Biochemist: The target is the head decoration protein of an unclassified Flavobacterium.

Target sequence: MSRIIGSFYMKKTEDGNLQGEYTNNEQFTVSTENSVLLVAGPEPYLGEYATTWREPDKVMHARLIVSAISAKDTNTYAKYKLVWSDLNNVPIYEGEAILAEGLLIGHFVSLP

Starting nanobody, numbered sequentially along the chain: EVQLVESGGGLVQAGGSLRLSCVASGITVSTSWLAWYRQPPGNERDWVATIIKKHTDYADSVKGRFTVSRDNAKNTLYLQMNSLEPEDTATYYCWDIFNDIWGQGTLVTVSS

Structural biologist: All structures and binding effects here are computed rather than measured.

Biochemist: Does p.Asp57Phe, in the binder's CDR2, strengthen binding?

Structural biologist: No, predicted binding gets much weaker. Asp57 forms a salt bridge with target Arg54, and with phenylalanine there is no reliable binding pose. Losing the negative charge is a plausible cause. The starting design remains our template, the best so far.

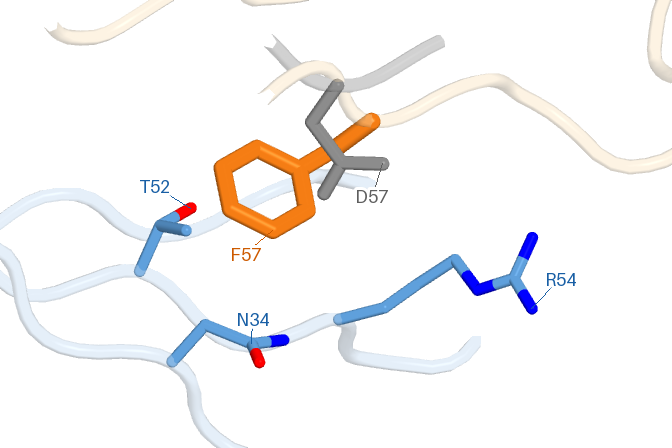
Binder p.Asp57Phe near target Asn34, Thr52 and Arg54, with the old side chain gray, the new one orange and target residues blue. Here and below, any dashes link polar atoms that lie close in one sampled model; the text goes by what most predictions agree on, which may be fewer bonds.

Biochemist: Which direction does binding move with p.His55Trp, also in CDR2?

Structural biologist: Upward, in the prediction. Histidine rests against target Val36, while tryptophan also reaches target Asn34 and Thr52, so the larger ring probably covers more of this strand surface. Binder Thr50 also gains a hydrogen bond to target His61. This variant becomes the template.

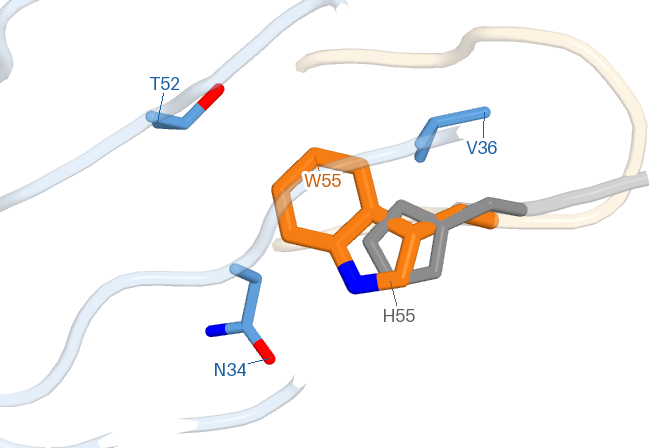
Binder p.His55Trp beside target Asn34, Val36 and Thr52.

Biochemist: What's the effect of p.Ile52Val in CDR2?

Structural biologist: Negative, and strongly so in the model. Both side chains touch target Val36, but binder Trp33 loses its contact with target Thr51. The shorter side chain may alter how its neighbors sit in this template, though the contacts hardly explain so large a drop. Ile52 stays.

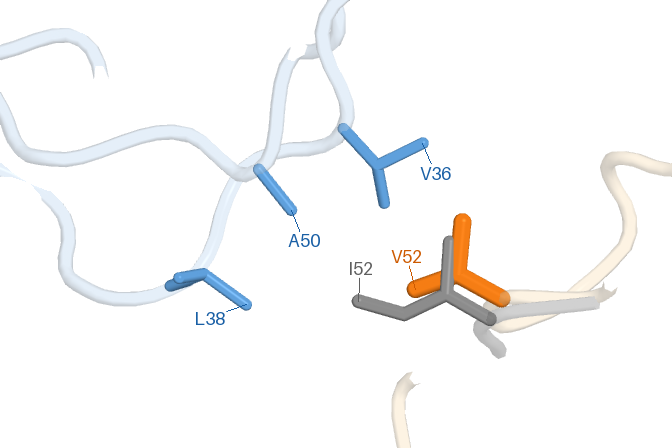
Binder p.Ile52Val with target Val36, Leu38 and Ala50.

Biochemist: What's p.Asp57Gln likely to do to binding?

Structural biologist: Likely diminish it greatly, with no convincing complex predicted. Glutamine can form hydrogen bonds but is neutral, so it cannot reproduce the aspartate's salt bridge with target Arg54. Polarity alone seems insufficient.

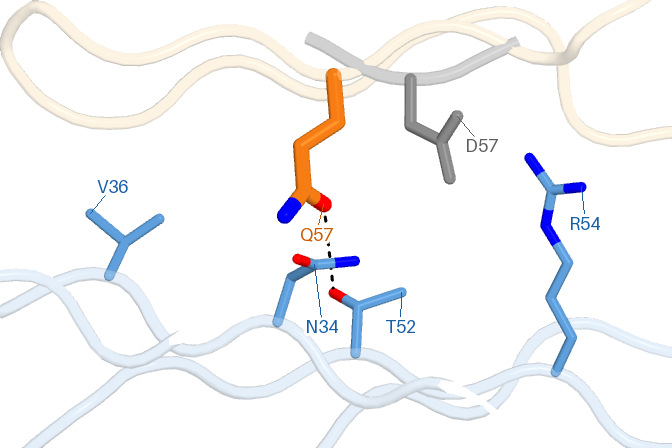
Binder p.Asp57Gln near target Asn34, Val36, Thr52 and Arg54.

Biochemist: Does p.Lys53Ser, in CDR2, improve binding?

Structural biologist: No, computed binding falls sharply. The lysine lies against target Val36 and hydrogen-bonds to the backbone of target Leu37. With serine the binder's placement becomes uncertain, presumably because so short a side chain cannot do both jobs.

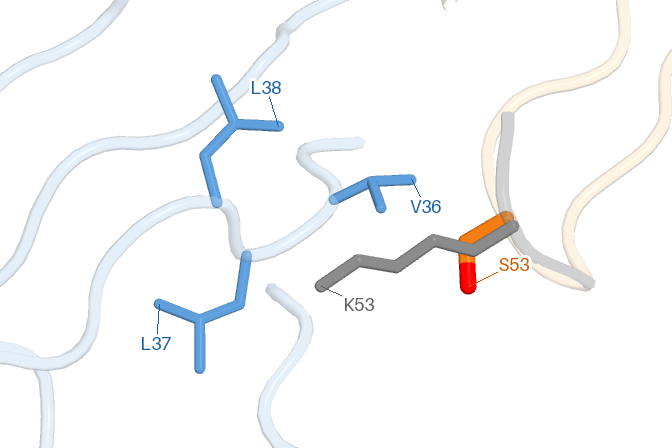
Binder p.Lys53Ser, laid onto the template's pose, with target Val36, Leu37 and Leu38.

Biochemist: Which way does binding go with p.Lys53Arg?

Structural biologist: Downward, the model says. Arginine keeps the hydrogen bond to the backbone of target Leu37, adds one to that of Leu38 and leans on Leu38, but it gives up target Val36. Extra hydrogen bonding apparently does not make up for the lysine's fit, so Lys53 stays.

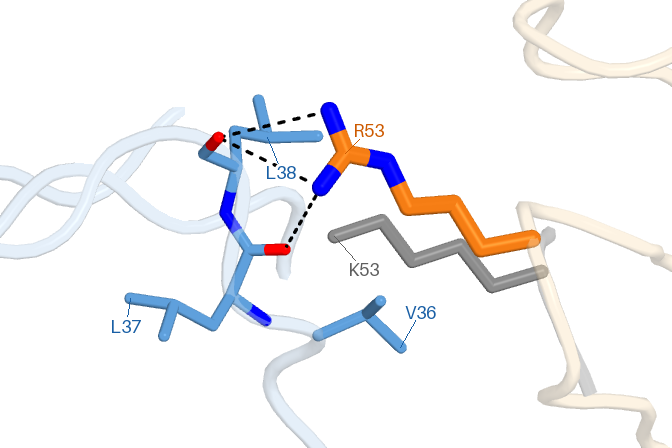
Binder p.Lys53Arg with target Val36, Leu37 and Leu38.

Biochemist: What's the effect of p.Trp33Ile + p.Lys53Ile + p.Phe98Val, one change in each CDR?

Structural biologist: Negative, by a wide predicted margin. In the template, Trp33 covers target Ala50, Thr51, His61, Ala62 and Leu87, Lys53 engages target Val36 and Leu37, and Phe98 meets target Leu38 and Arg63. The variant has no dependable pose. It removes aromatic surface and a hydrogen bond donor together, so no single change can be blamed.

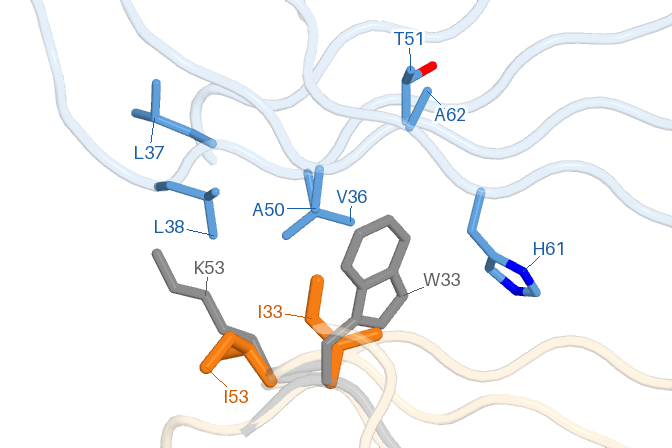
Binder p.Trp33Ile + p.Lys53Ile, laid onto the template's pose, with target Val36, Leu37, Leu38, Ala50, Thr51, His61 and Ala62.

Biochemist: What's p.Asp57Thr likely to do?

Structural biologist: Likely weaken binding severely, and again the prediction settles on no pose. Threonine is close to aspartate in size, but uncharged. Aromatic, amide and hydroxyl replacements all fare alike, which suggests that the charge facing target Arg54 is what matters.

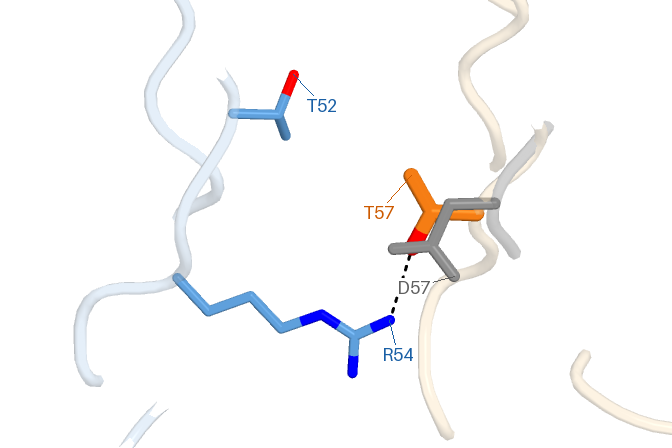
Binder p.Asp57Thr near target Thr52 and Arg54.

Biochemist: Does p.Ser32Ala + p.Trp33Phe + p.Ile97Val, spanning CDR1 and CDR3, strengthen binding?

Structural biologist: Yes, it strengthens predicted binding. Binder position 32 has no lasting target contact either way. Phe33 keeps target Ala50 and His61 while releasing Thr51, Ala62 and Leu87, and Val97 keeps target His61 while releasing Leu87. Meanwhile binder Ile52 gains target Ala50, and binder Phe98 gains target Ala50 and Ala62. Smaller side chains may let their neighbors settle closer, though the credit belongs to the set. It becomes the template.

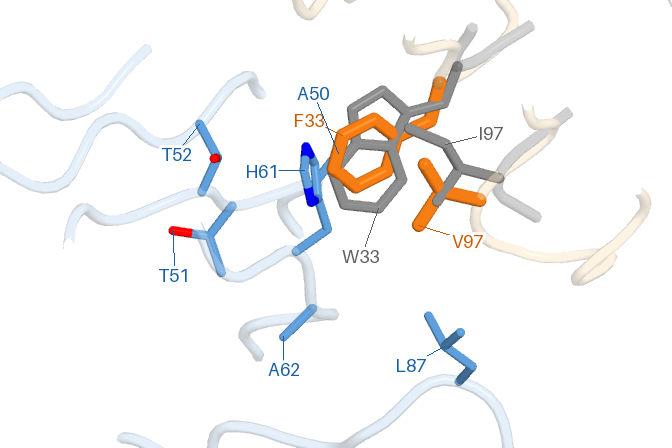
Binder p.Trp33Phe + p.Ile97Val with target Ala50, Thr51, Thr52, His61, Ala62 and Leu87.

Biochemist: Which direction does binding move with p.Phe98Tyr, in CDR3?

Structural biologist: Steeply downward, as modelled. Like phenylalanine, tyrosine touches target Leu38, Ala50 and Arg63, but it loses target Ala62. The added hydroxyl may be hard to accommodate in this largely nonpolar patch. We keep Phe98.

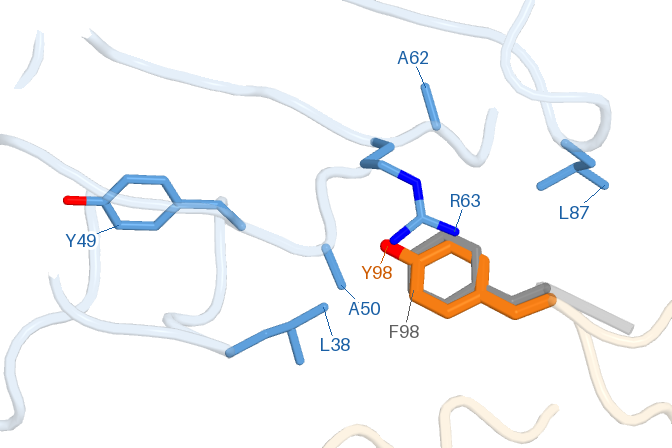
Binder p.Phe98Tyr with target Leu38, Tyr49, Ala50, Ala62, Arg63 and Leu87.

Biochemist: What's the effect of p.Phe33Trp + p.Trp55Tyr + p.Val97Ile?

Structural biologist: Negative, with a large computed drop. Trp33 regains target Thr51 and Ala62, and Ile97 regains target Leu87, but Tyr55 misses target Thr52. Binder Tyr37 and Trp95 also lose target His61, and binder Ile52 loses target Ala50. Bulk at binder positions 33 and 97 may hold the neighbors away, but its effect cannot be separated from that of the smaller ring at 55. The template stands.

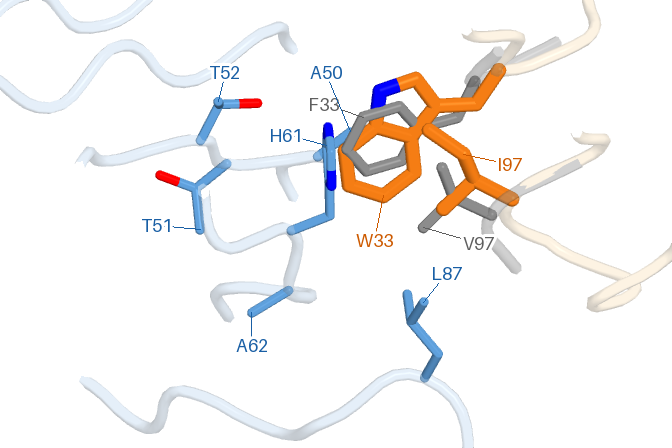
Binder p.Phe33Trp + p.Val97Ile with target Ala50, Thr51, Thr52, His61, Ala62 and Leu87.

Biochemist: What's p.Thr50Glu, in CDR2, likely to do to binding?

Structural biologist: Likely nothing, as the prediction is about level. Threonine touches and hydrogen-bonds to target His61, whereas glutamate does both with target Thr52. Binder Tyr37 picks up a hydrogen bond to target His61, and binder Phe98 trades target Ala62 for Leu87. Binder Ile52 loses target Ala50, and binder Trp55 loses target Thr52. Gains and losses seem to cancel, so Thr50 stays.

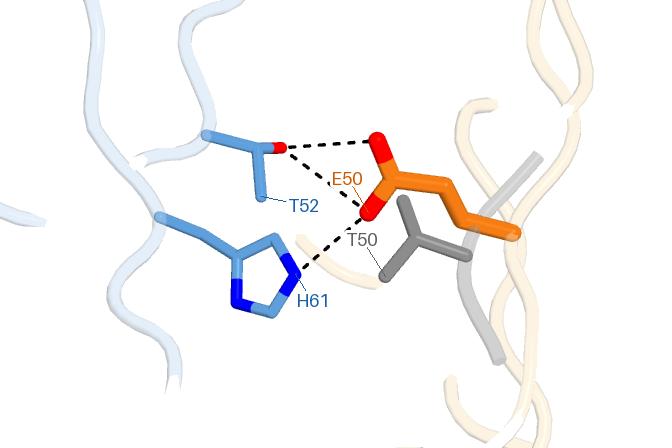
Binder p.Thr50Glu with target Thr52 and His61.

Biochemist: Does p.Ile52Thr make binding stronger?

Structural biologist: No, it is expected to be far weaker. Isoleucine sits against target Val36 and Ala50, and the threonine variant has no well-defined pose. A hydroxyl probably suits those nonpolar partners poorly.

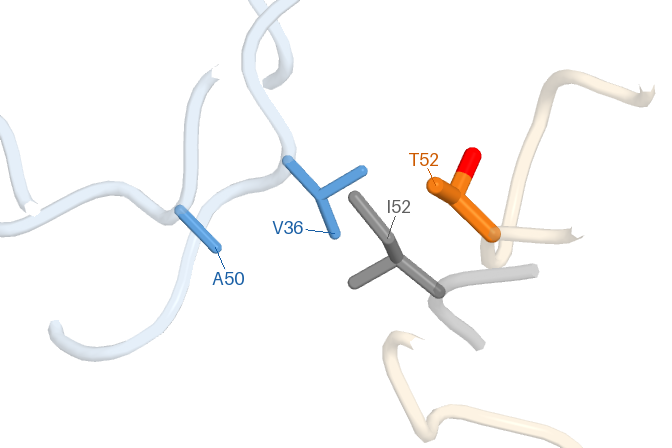
Binder p.Ile52Thr with target Val36 and Ala50.

Biochemist: Where does binding go with p.Trp95Ile, in CDR3?

Structural biologist: Far downward, by the calculation. Tryptophan lies against target His61 and Leu87, while isoleucine makes no persistent contact. Binder Val97 and Phe98 now touch target Leu87, but binder Asp100 loses it, and binder Tyr37 loses target His61. The broad ring seems necessary to reach across this patch, so it stays.

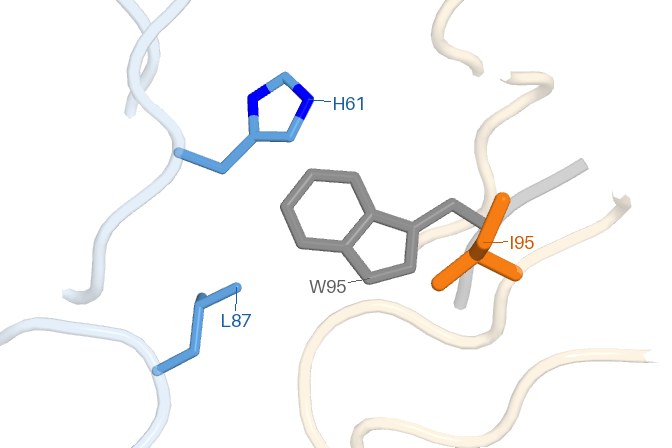
Binder p.Trp95Ile with target His61 and Leu87.

Biochemist: And the effect of p.Phe98Ala?

Structural biologist: Negative, heavily so in the prediction. The phenyl ring fits among target Leu38, Ala50, Ala62 and Arg63, and with alanine no trustworthy pose emerges. A methyl group presumably leaves that space unfilled.

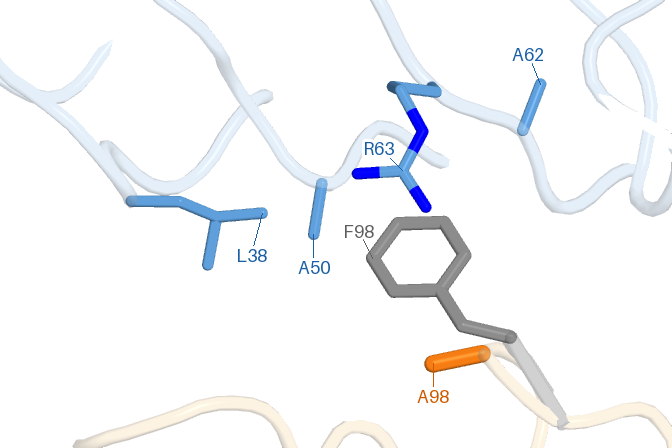
Binder p.Phe98Ala, laid onto the template's pose, with target Leu38, Ala50, Ala62 and Arg63.

Biochemist: What's p.Ile52Val likely to do on the present template?

Structural biologist: Likely enhance binding, according to the model, and this variant becomes the template. Valine touches target Val36 and Ala50 just as isoleucine does, so the contacts do not explain the gain. The same change is strongly unfavorable on the earlier template, before p.Ser32Ala + p.Trp33Phe + p.Ile97Val. The preferred size here evidently depends on the surrounding residues, perhaps especially binder position 33.

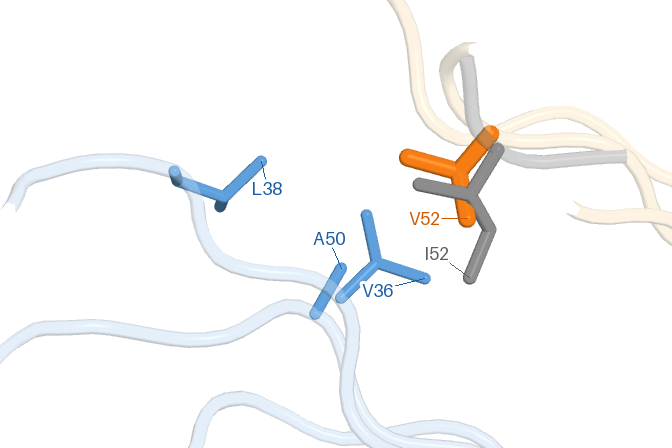
Binder p.Ile52Val with target Val36, Leu38 and Ala50.

Biochemist: Does p.Phe98Ser strengthen binding?

Structural biologist: No, modelled binding gets much weaker. Serine gives up target Leu38, Ala50, Ala62 and Arg63 and only grazes target Leu87. Binder Asp60 also loses its salt bridge with target Arg54, suggesting that the ring helps position the whole binder.

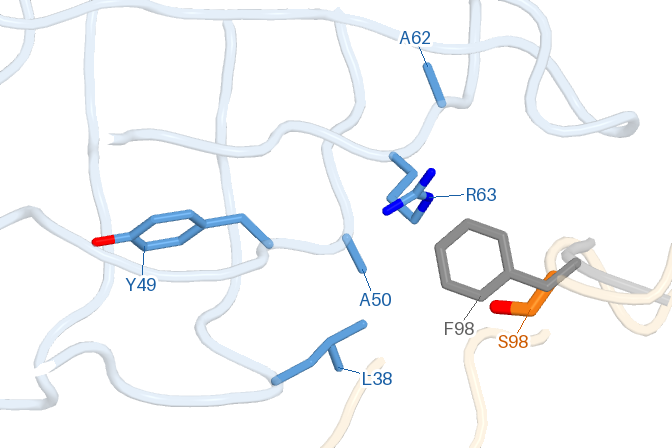
Binder p.Phe98Ser with target Leu38, Tyr49, Ala50, Ala62 and Arg63.

Biochemist: Which direction does binding move with p.Phe98Asp?

Structural biologist: Sharply downward, in the prediction. Aspartate makes a salt bridge with target Arg63 but loses the ring's packing there and against target Leu38, Ala50 and Ala62. The charge pair apparently cannot replace a good nonpolar fit, and Phe98 stays.

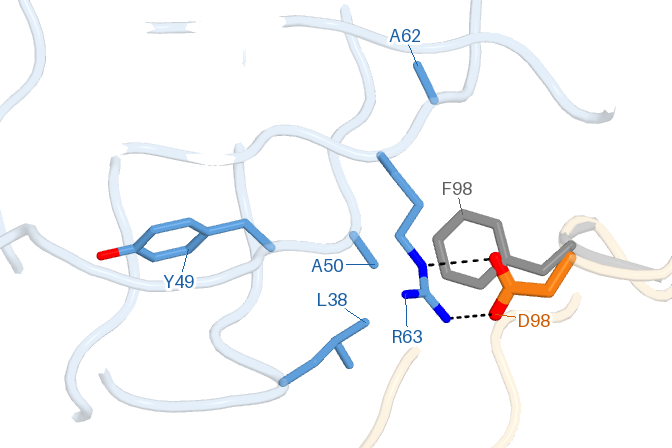
Binder p.Phe98Asp with target Leu38, Tyr49, Ala50, Ala62 and Arg63.

Biochemist: Which design comes out best overall?

Structural biologist: The one carrying p.Ser32Ala + p.Trp33Phe + p.Ile52Val + p.His55Trp + p.Ile97Val. It is predicted to bind far better than the start, with a confidently modelled interface.

Final sequence: EVQLVESGGGLVQAGGSLRLSCVASGITVSTAFLAWYRQPPGNERDWVATIVKKWTDYADSVKGRFTVSRDNAKNTLYLQMNSLEPEDTATYYCWDVFNDIWGQGTLVTVSS

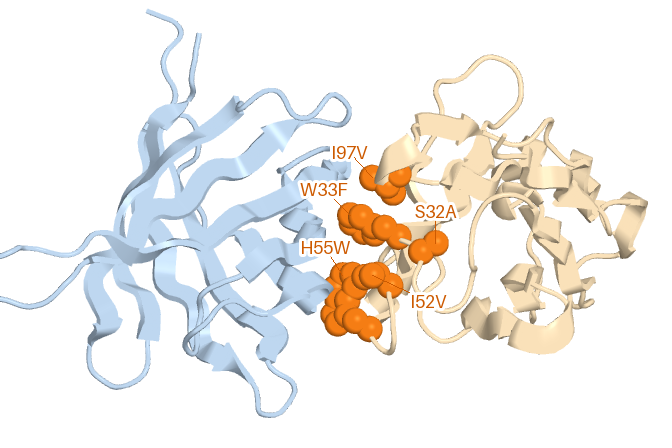
The whole final complex, with the target pale blue, the binder pale orange and side chains that differ from the start as orange spheres.

Biochemist: So what does this target want from a binder?

Structural biologist: The predictions favor close packing on its strands and on loop residue Leu87, supported by specific polar contacts. Target Arg54 calls for a negative charge at binder position 57. Framework residues join in, though none is varied here: binder Asp60 forms another salt bridge to that arginine, and binder Trp47 lies against it and target Val59.

In CDR2, the models prefer lysine at 53, reaching past target Val36 to the Leu37 backbone, and tryptophan at 55, covering target Asn34, Val36 and Thr52. Binder position 52 suits a branched nonpolar side chain, valine in the final setting, while binder position 50 accepts threonine or glutamate.

In CDR3, they favor tryptophan at 95 against target His61 and Leu87, and phenylalanine at 98 among target Leu38, Ala50, Ala62 and Arg63. The smaller Phe33 and Val97 are favored as a set with Ala32.

They argue against neutralizing binder Asp57, exchanging Lys53 for serine or arginine, putting threonine at 52, shrinking Trp95, or making Phe98 smaller, polar or charged. They also caution against equating extra contacts with a better fit, or assuming that a change behaves the same way once its neighbors differ.